Antibody replacements against a Salmonella phage terminase subunit

The antibody Fv studied here covered a mostly helical surface on the ATPase subunit of a phage terminase from Salmonella enterica I. On that surface, leucines, an alanine and a tryptophan lay among acidic side chains and a lysine. All structures were computed, and each effect described comes from a model's assessment of the interface, not from a measurement.

Target sequence, possibly a single domain of the subunit: MAKYSDELKEAARTLYIKSWTPKDIAQELNIPPRTIYHWADVGKWASLLPVESVENVIARRIDPCC

Starting antibody: VH: QVQLQESGPGLVKPSETLSLTCTVSGGSISGGYIYWGWIRQPPGKGLEWIGSISSSGSTNYNPSLKSRVTISVDTSKNQFSLKMNSMTAADTAVYYCARILWLLLPSYGGSFFVKLGYWGQGTLVTVSS VL: QSALTQPPSVSGAPGQRVAISCTGSSANIGAGGSVHWYQQLPRTAPKLLIYGNSNRRSGVPDRFSGSQSGTSASLVITGLQPEDEADYFCQSFDPSSKALVFGTGTKVTVL

Backbone model:
Amino acid sequence: MAKYSDELKEAARTLYIKSWTPKDIAQELNIPPRTIYHWADVGKWASLLPVESVENVIARRIDPCC
Amino acid sequence: QVQLQESGPGLVKPSETLSLTCTVSGGSISGGYIYWGWIRQPPGKGLEWIGSISSSGSTNYNPSLKSRVTISVDTSKNQFSLKMNSMTAADTAVYYCARILWLLLPSYGGSFFVKLGYWGQGTLVTVSS
Amino acid sequence: QSALTQPPSVSGAPGQRVAISCTGSSANIGAGGSVHWYQQLPRTAPKLLIYGNSNRRSGVPDRFSGSQSGTSASLVITGLQPEDEADYFCQSFDPSSKALVFGTGTKVTVL
Repeated sequence: MAKYSDELKEAARTLYIKSWTPKDIAQELNIPPRTIYHWADVGKWASLLPVESVENVIARRIDPCC
Repeated sequence: QVQLQESGPGLVKPSETLSLTCTVSGGSISGGYIYWGWIRQPPGKGLEWIGSISSSGSTNYNPSLKSRVTISVDTSKNQFSLKMNSMTAADTAVYYCARILWLLLPSYGGSFFVKLGYWGQGTLVTVSS
Repeated sequence: QSALTQPPSVSGAPGQRVAISCTGSSANIGAGGSVHWYQQLPRTAPKLLIYGNSNRRSGVPDRFSGSQSGTSASLVITGLQPEDEADYFCQSFDPSSKALVFGTGTKVTVL
């Protein structure tokens, strides 16, 4: 299976910074949610959010989908 | 998940105004980088983008149609609409509404990622006396 | 606005390879407009097939592939199946006019 393109990964990151949830990003871009969570973790995407949004992301990470 | 449904009259007389509404269900019309578009297709022919609108009311129109097209949004009804004045037989087409993801990706060389992931079923509009 | 140019039709026997070209310009594909492909079965709405030049939408068979180079793009169908008989449209974006640009459309016929 081919890896996802860097363009698609940047699209996911762009949506994440605009406060899209990983599940919504996954559905919009047809990417498994696990991949979005992985990219956000490795790329430290939560550090790019406003303070209030970082707290919301941390709360979601404490109670992950699976 | 997100579903779109066109509604409006299927028959319009020449010189009159077409008015169509698209109802969005299974998701909010509001969303960052989401635009809502109208596309038409004359029978047996290709697709033509008419215009698009964001939930905040920002519009873009096909330059060839701009003088007679107005697109509007009503976030309280989860709907957006098309008005097209001065209809002629050449405007006979299937009219689609669609959900558009509209991204500028600056760190990827400034690429423009503008795709239509969700379409309505389409509604035939015939312009006839 | 300029349409992207596609051949009006292509055909192939089952199992064969067909390719659909999508010729744009420096104003759209050449200006960084990513290419998306839509399949339109008879009497239905278009469906997104390939997006961001080469990414298949979920449920799209891997016999469909997309590519982009310069001001042009291509959709390739290998192992052609009868259910692939449809119209195919490419689409890009012109940033100067802020316009969506569709291809002229290609009818794929399975012989």

The prefixes H: and L: mark the heavy and light chains, and target residues have no prefix. Numbering is sequential along each chain rather than by an antibody scheme. Each design was made from the template, meaning the best design up to that point.

At the start, CDR-H3 lay along the helix from D6 to L15 and also reached W20 and E28. CDR-H1 covered T14, L15, K18 and W20, while the light chain met E7, L8 and L29.

1. H:F113L made the modelled interaction stronger. In CDR-H3, the phenylalanine had rested against E7, whereas the leucine found no lasting contact, and the hydrogen bond from L:S34 to E7 also disappeared. These losses did not explain the gain. The design became the template.

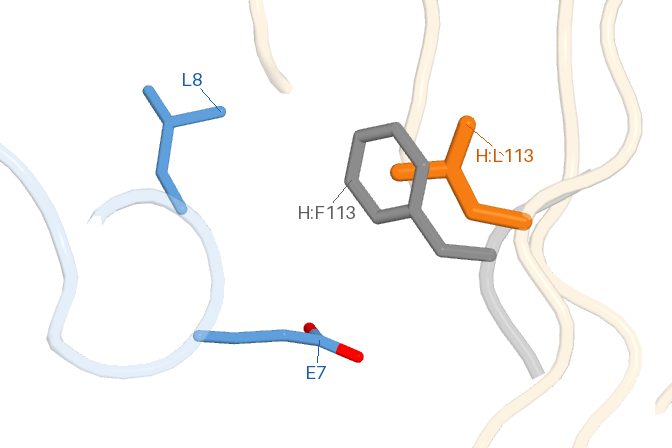
H:F113L is shown near E7 and L8, with the old side chain gray, the new one orange and target residues blue. In every panel, a dashed line is a polar contact in that particular model; some don't hold up in repeat predictions, and the text doesn't count them.

2. H:S107Y + L:R57P came out behind in the prediction. In CDR-H3, tyrosine kept the backbone hydrogen bond to E10 but traded serine's side-chain bond for packing. In CDR-L2, proline only grazed N30, as arginine had. Neither replacement could be singled out as the cause, and the template stayed.

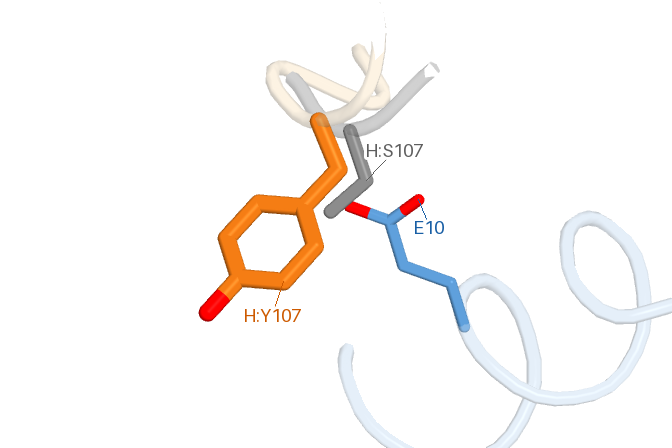
H:S107Y is shown beside target E10.

3. H:R99K + H:P106Q + L:Y51M left the prediction about level. In CDR-H3, lysine preserved the salt bridge to E28, and glutamine gave up proline's faint touch on E10. In the light framework, methionine still lay against L8 and L29 but lacked tyrosine's hydrogen bond to the L29 backbone. Elsewhere, new contacts with E7, Q27 and L29 may have offset losses at W20. Nothing was carried forward.

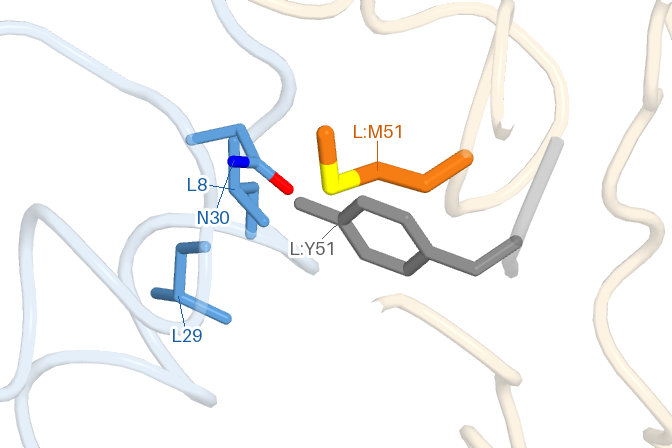
L:Y51M appears with target L8, L29 and N30.

4. H:Y33G + H:S107Y + L:R57P was favored by the calculation, and all three entered the template. It differed from design 2 only by H:Y33G, so that replacement earned the credit in this background. The CDR-H1 tyrosine had covered T14, L15 and K18; glycine merely brushed K18, and H:L103 now reached that lysine. Removing the ring plausibly let CDR-H3 settle against the helix.

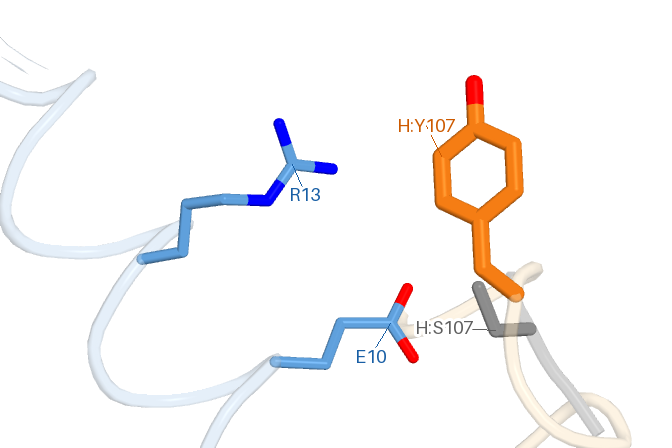
H:S107Y is drawn with target E10 and R13.

5. With H:L104N + H:S111G, the antibody was more likely to bind, by the model. Both CDR-H3 sites were peripheral: asparagine gained a slight touch on T14, and glycine lost serine's on E7. The backbone of H:Y108 gained a hydrogen bond to E10, hinting at an adjusted loop, though the contacts gave no firm explanation. The pair joined the template.

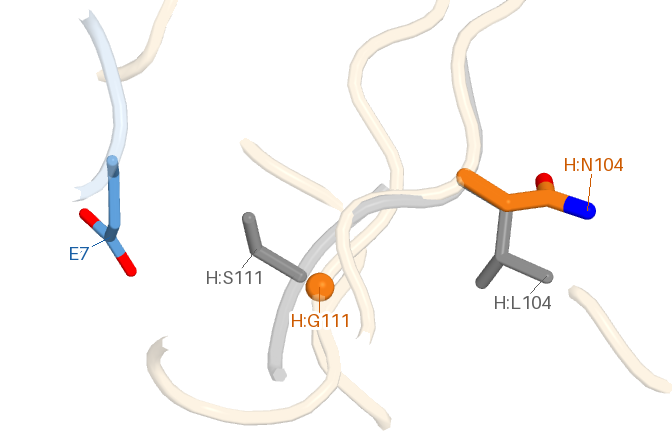
H:L104N + H:S111G is shown with target E7.

6. H:G33Q + L:Y51R made the modelled interaction far weaker and was dropped. Glutamine lay against L15 and K18, while H:L103 lost K18. Arginine kept the bond to the L29 backbone but not the ring's packing against L8 and L29. New light-chain hydrogen bonds to S5 and E7 accompanied the loss of one to N30. Crowding near K18, lost hydrophobic cover, or both could have been responsible.

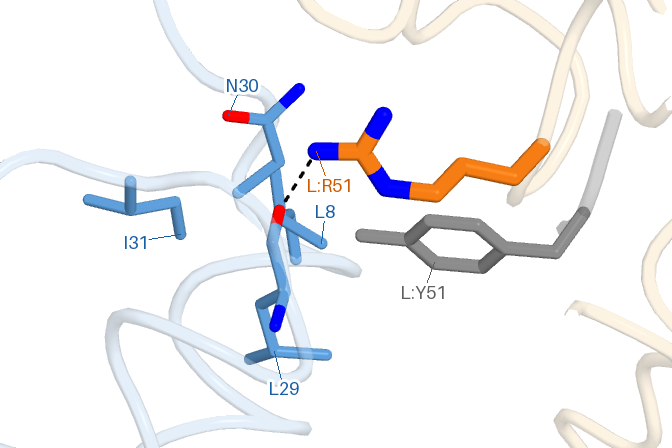
L:Y51R appears among target L8, L29, N30 and I31.

7. The calculation disfavored H:G32D + H:G33Y + L:P57Q, so the template stood. In CDR-H1, aspartate added contact with K18, and tyrosine regained T14, L15 and K18. The light-chain glutamine remained at the fringe of N30. Again H:L103 lost K18, suggesting that a side chain at H:33 competed with it for space.

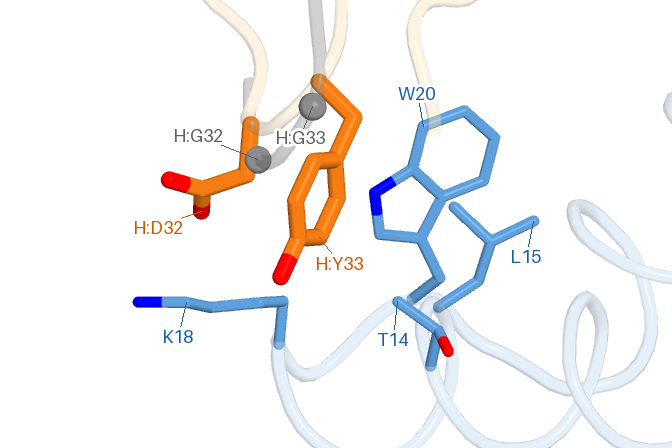
H:G32D + H:G33Y is drawn with target T14, L15, K18 and W20.

8. H:Y118H + L:Y51S fell behind in the prediction and was set aside. Neither new residue held a steady contact. H:Y118, at the end of CDR-H3, had only skimmed E28, so the likelier cost was serine being too short to reach L8 and L29. H:K115 also exchanged its salt bridge with E28 for a hydrogen bond to that residue's backbone.

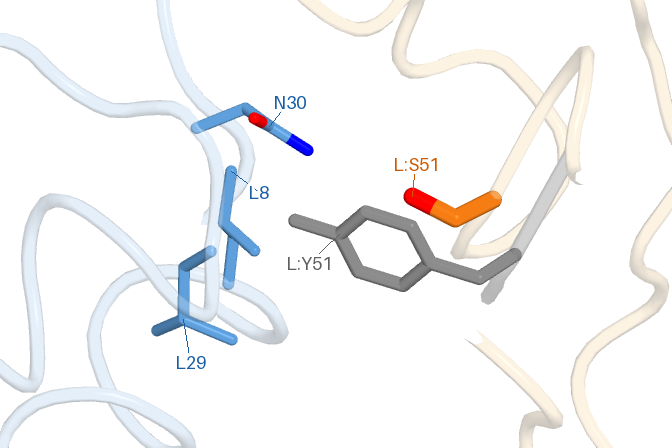
L:Y51S is shown near target L8, L29 and N30.

9. H:G32T alone weakened the modelled interaction. Threonine retained the backbone hydrogen bond to W20, leaned on K18 and bonded to that lysine's backbone. Added contacts therefore did not account for the result. Perhaps CDR-H1 needed a backbone shape that glycine adopts more easily than other residues. Glycine was retained.

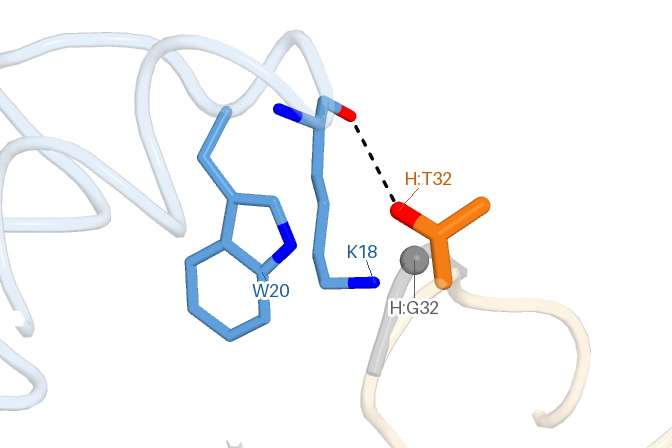
H:G32T appears beside target K18 and W20.

10. H:Y107F + L:Y51M + L:S58N was less likely to bind, by the model, and was not kept. Phenylalanine held on to E10 and reached R13, while the CDR-L2 asparagine formed a hydrogen bond to N30. Methionine touched L29 but lost both L8 and the bond to the L29 backbone, which may have outweighed those additions.

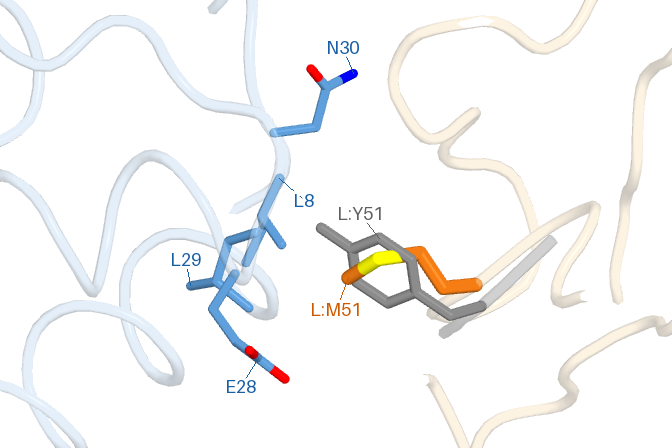
L:Y51M is drawn with target L8, E28, L29 and N30.

11. H:P106L + H:Y118M + L:P57K came out behind the template in the prediction and was discarded. The heavy-chain replacements removed marginal contacts with E10 and E28, and lysine, like proline, hardly met N30. The clearer changes were indirect: H:Y107 lost its packing and backbone bond with E10, and H:Y108 left D6. The rigid proline at H:106 may have been positioning those neighbors.

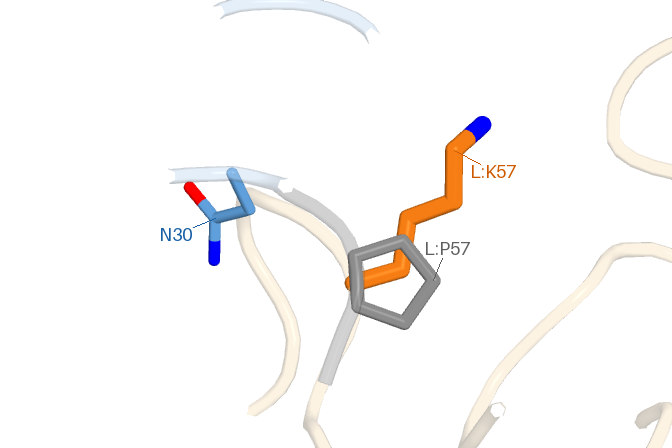
L:P57K is shown next to target N30.

12. H:G32E + H:Y107S was disfavored by the calculation, leaving the template unchanged. Glutamate kept the backbone bond to W20 and lay against K18, but formed no salt bridge despite the opposite charges. Serine replaced ring packing at E10 with a side-chain hydrogen bond. The result fitted a preference for glycine at H:32 without isolating it.

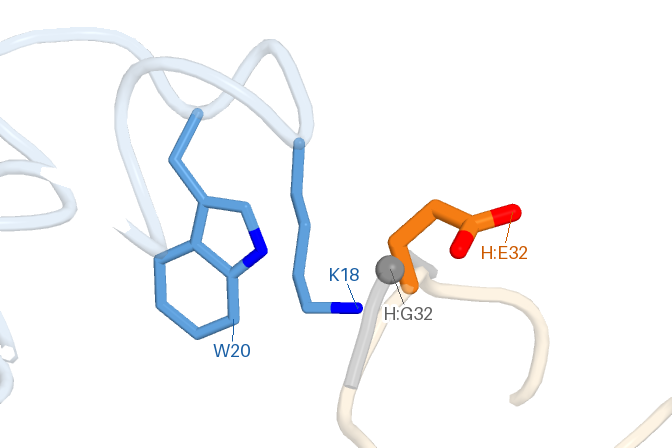
H:G32E appears with target K18 and W20.

13. After H:I34V + H:L103I + H:L105V, the modelled interaction was much weaker, and none was adopted. H:V34 still met W20, H:I103 kept A11 and L15 but swapped K18 for T14, and H:V105 added E7 to E10 and A11. Both H:Y107 and H:Y108 lost their backbone bonds to E10. Isoleucine and valine branch closer to the backbone than leucine, so they may have distorted CDR-H3 despite being similarly hydrophobic.

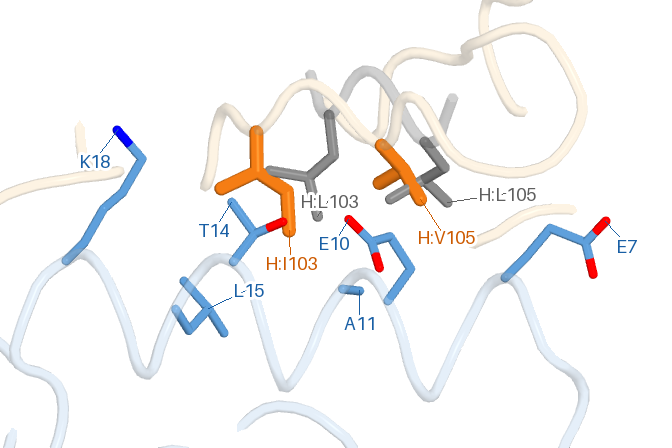
H:L103I + H:L105V is shown along target E7, E10, A11, T14, L15 and K18.

14. H:Y108H made essentially no difference to the prediction. Histidine reproduced tyrosine's contacts with D6, E7 and E10 and added a side-chain hydrogen bond to E10. Such a bond may bring little when it merely replaces bonds to water. The template kept its tyrosine.

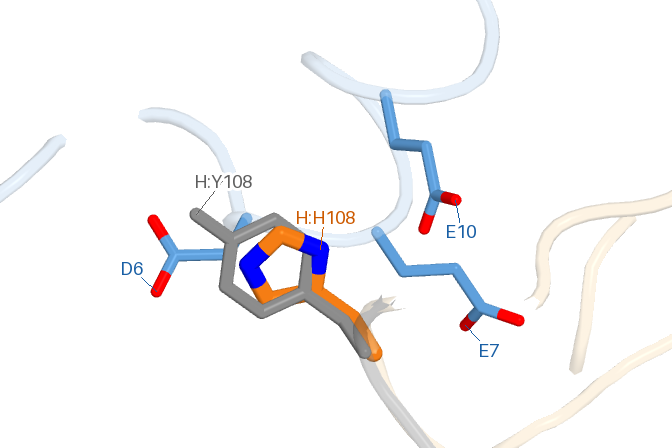
H:Y108H is drawn beside target D6, E7 and E10.

15. H:G33N + H:Y107F finished far behind in the prediction and was rejected. Phenylalanine made the same contacts with E10 as tyrosine. Asparagine settled against L15, and H:L103 lost K18, as it had with glutamine or tyrosine at H:33. That recurring pattern made the loss of glycine the likelier cause.

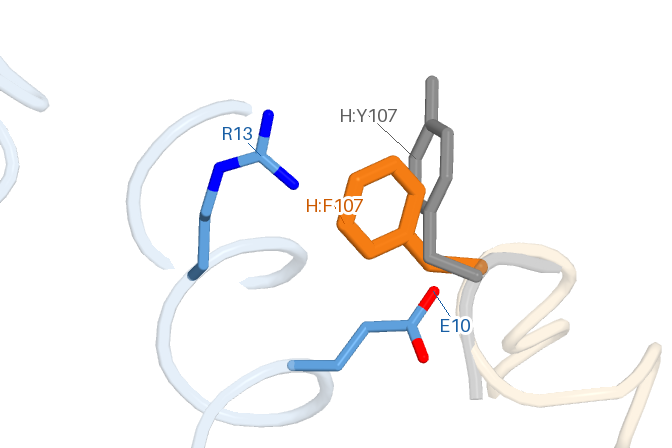
H:Y107F appears near target E10 and R13.

16. H:L101D made the antibody far less likely to bind, by the model. This CDR-H3 leucine had nestled against W20 and E28. With aspartate, the model could not place the antibody reliably, so no new contacts could be read. A carboxylate would be expected to suit the tryptophan ring poorly and to repel E28. Leucine stayed.

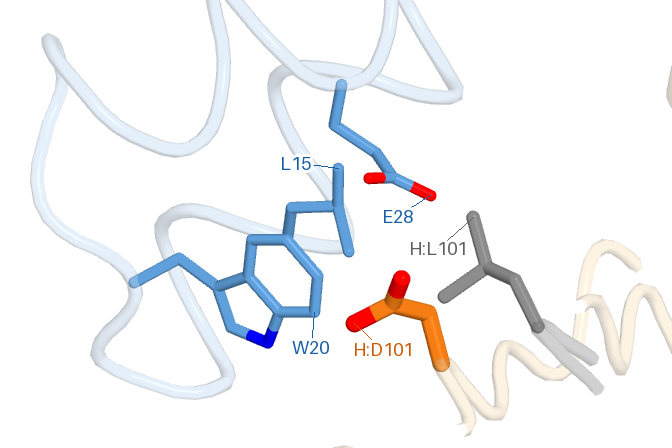
H:L101D is shown with target L15, W20 and E28.

17. H:Y108Q was neither favored nor disfavored by the calculation, and the template remained. Glutamine only grazed E7, giving up tyrosine's packing against D6, E7 and E10 and its backbone bond to E10. Those contacts apparently contributed less than their extent suggested.

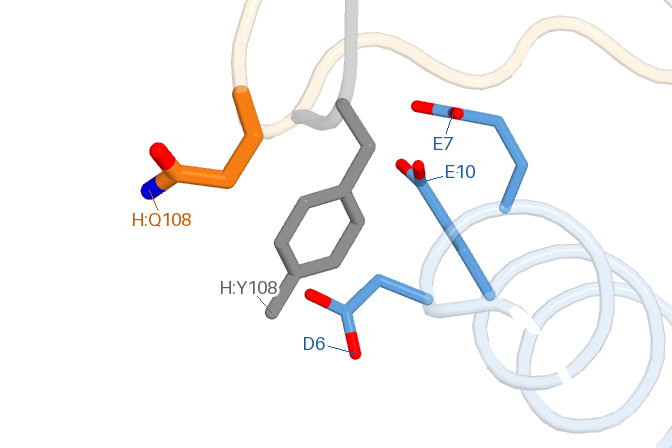
H:Y108Q is drawn with target D6, E7 and E10.

The best overall was design 5, carrying H:Y33G + H:L104N + H:S107Y + H:S111G + H:F113L + L:R57P. It came out far ahead of the starting antibody in the prediction, and its interface was modelled with confidence.

Final antibody: VH: QVQLQESGPGLVKPSETLSLTCTVSGGSISGGGIYWGWIRQPPGKGLEWIGSISSSGSTNYNPSLKSRVTISVDTSKNQFSLKMNSMTAADTAVYYCARILWLNLPYYGGGFLVKLGYWGQGTLVTVSS VL: QSALTQPPSVSGAPGQRVAISCTGSSANIGAGGSVHWYQQLPRTAPKLLIYGNSNRPSGVPDRFSGSQSGTSASLVITGLQPEDEADYFCQSFDPSSKALVFGTGTKVTVL

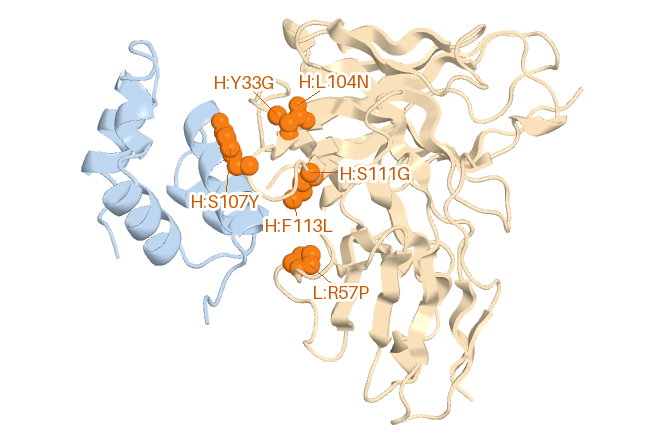
The whole final complex is shown with the target pale blue, the antibody pale orange and side chains that differ from the start as orange spheres.

Against this target, the predictions favored a hydrophobic center: H:L101 and H:I34 against W20, H:L103 across A11, L15 and K18, and H:L105 against E10 and A11. Aspartate at H:101 was strongly disfavored, as was changing the other three together to valine or isoleucine. In CDR-H1, the predictions favored glycine at H:32, whose backbone bonded to W20, and at H:33, where it seemed to leave room for H:L103. Larger residues at either site added contacts but came with weaker predicted binding.

Around that center, the favored design paired the positive charges of H:R99 and H:K115 with E28 and offered E10 hydrogen bonds from the CDR-H3 backbone. L:Y51 supplied both a ring for L8 and L29 and a hydroxyl for the L29 backbone; no design replacing it came out ahead, although it was never changed alone. H:108 tolerated histidine or glutamine, and the best side chain at H:107 remained unsettled. Above all, the predictions favored keeping the leucines of CDR-H3 in place and avoiding extra bulk beside K18.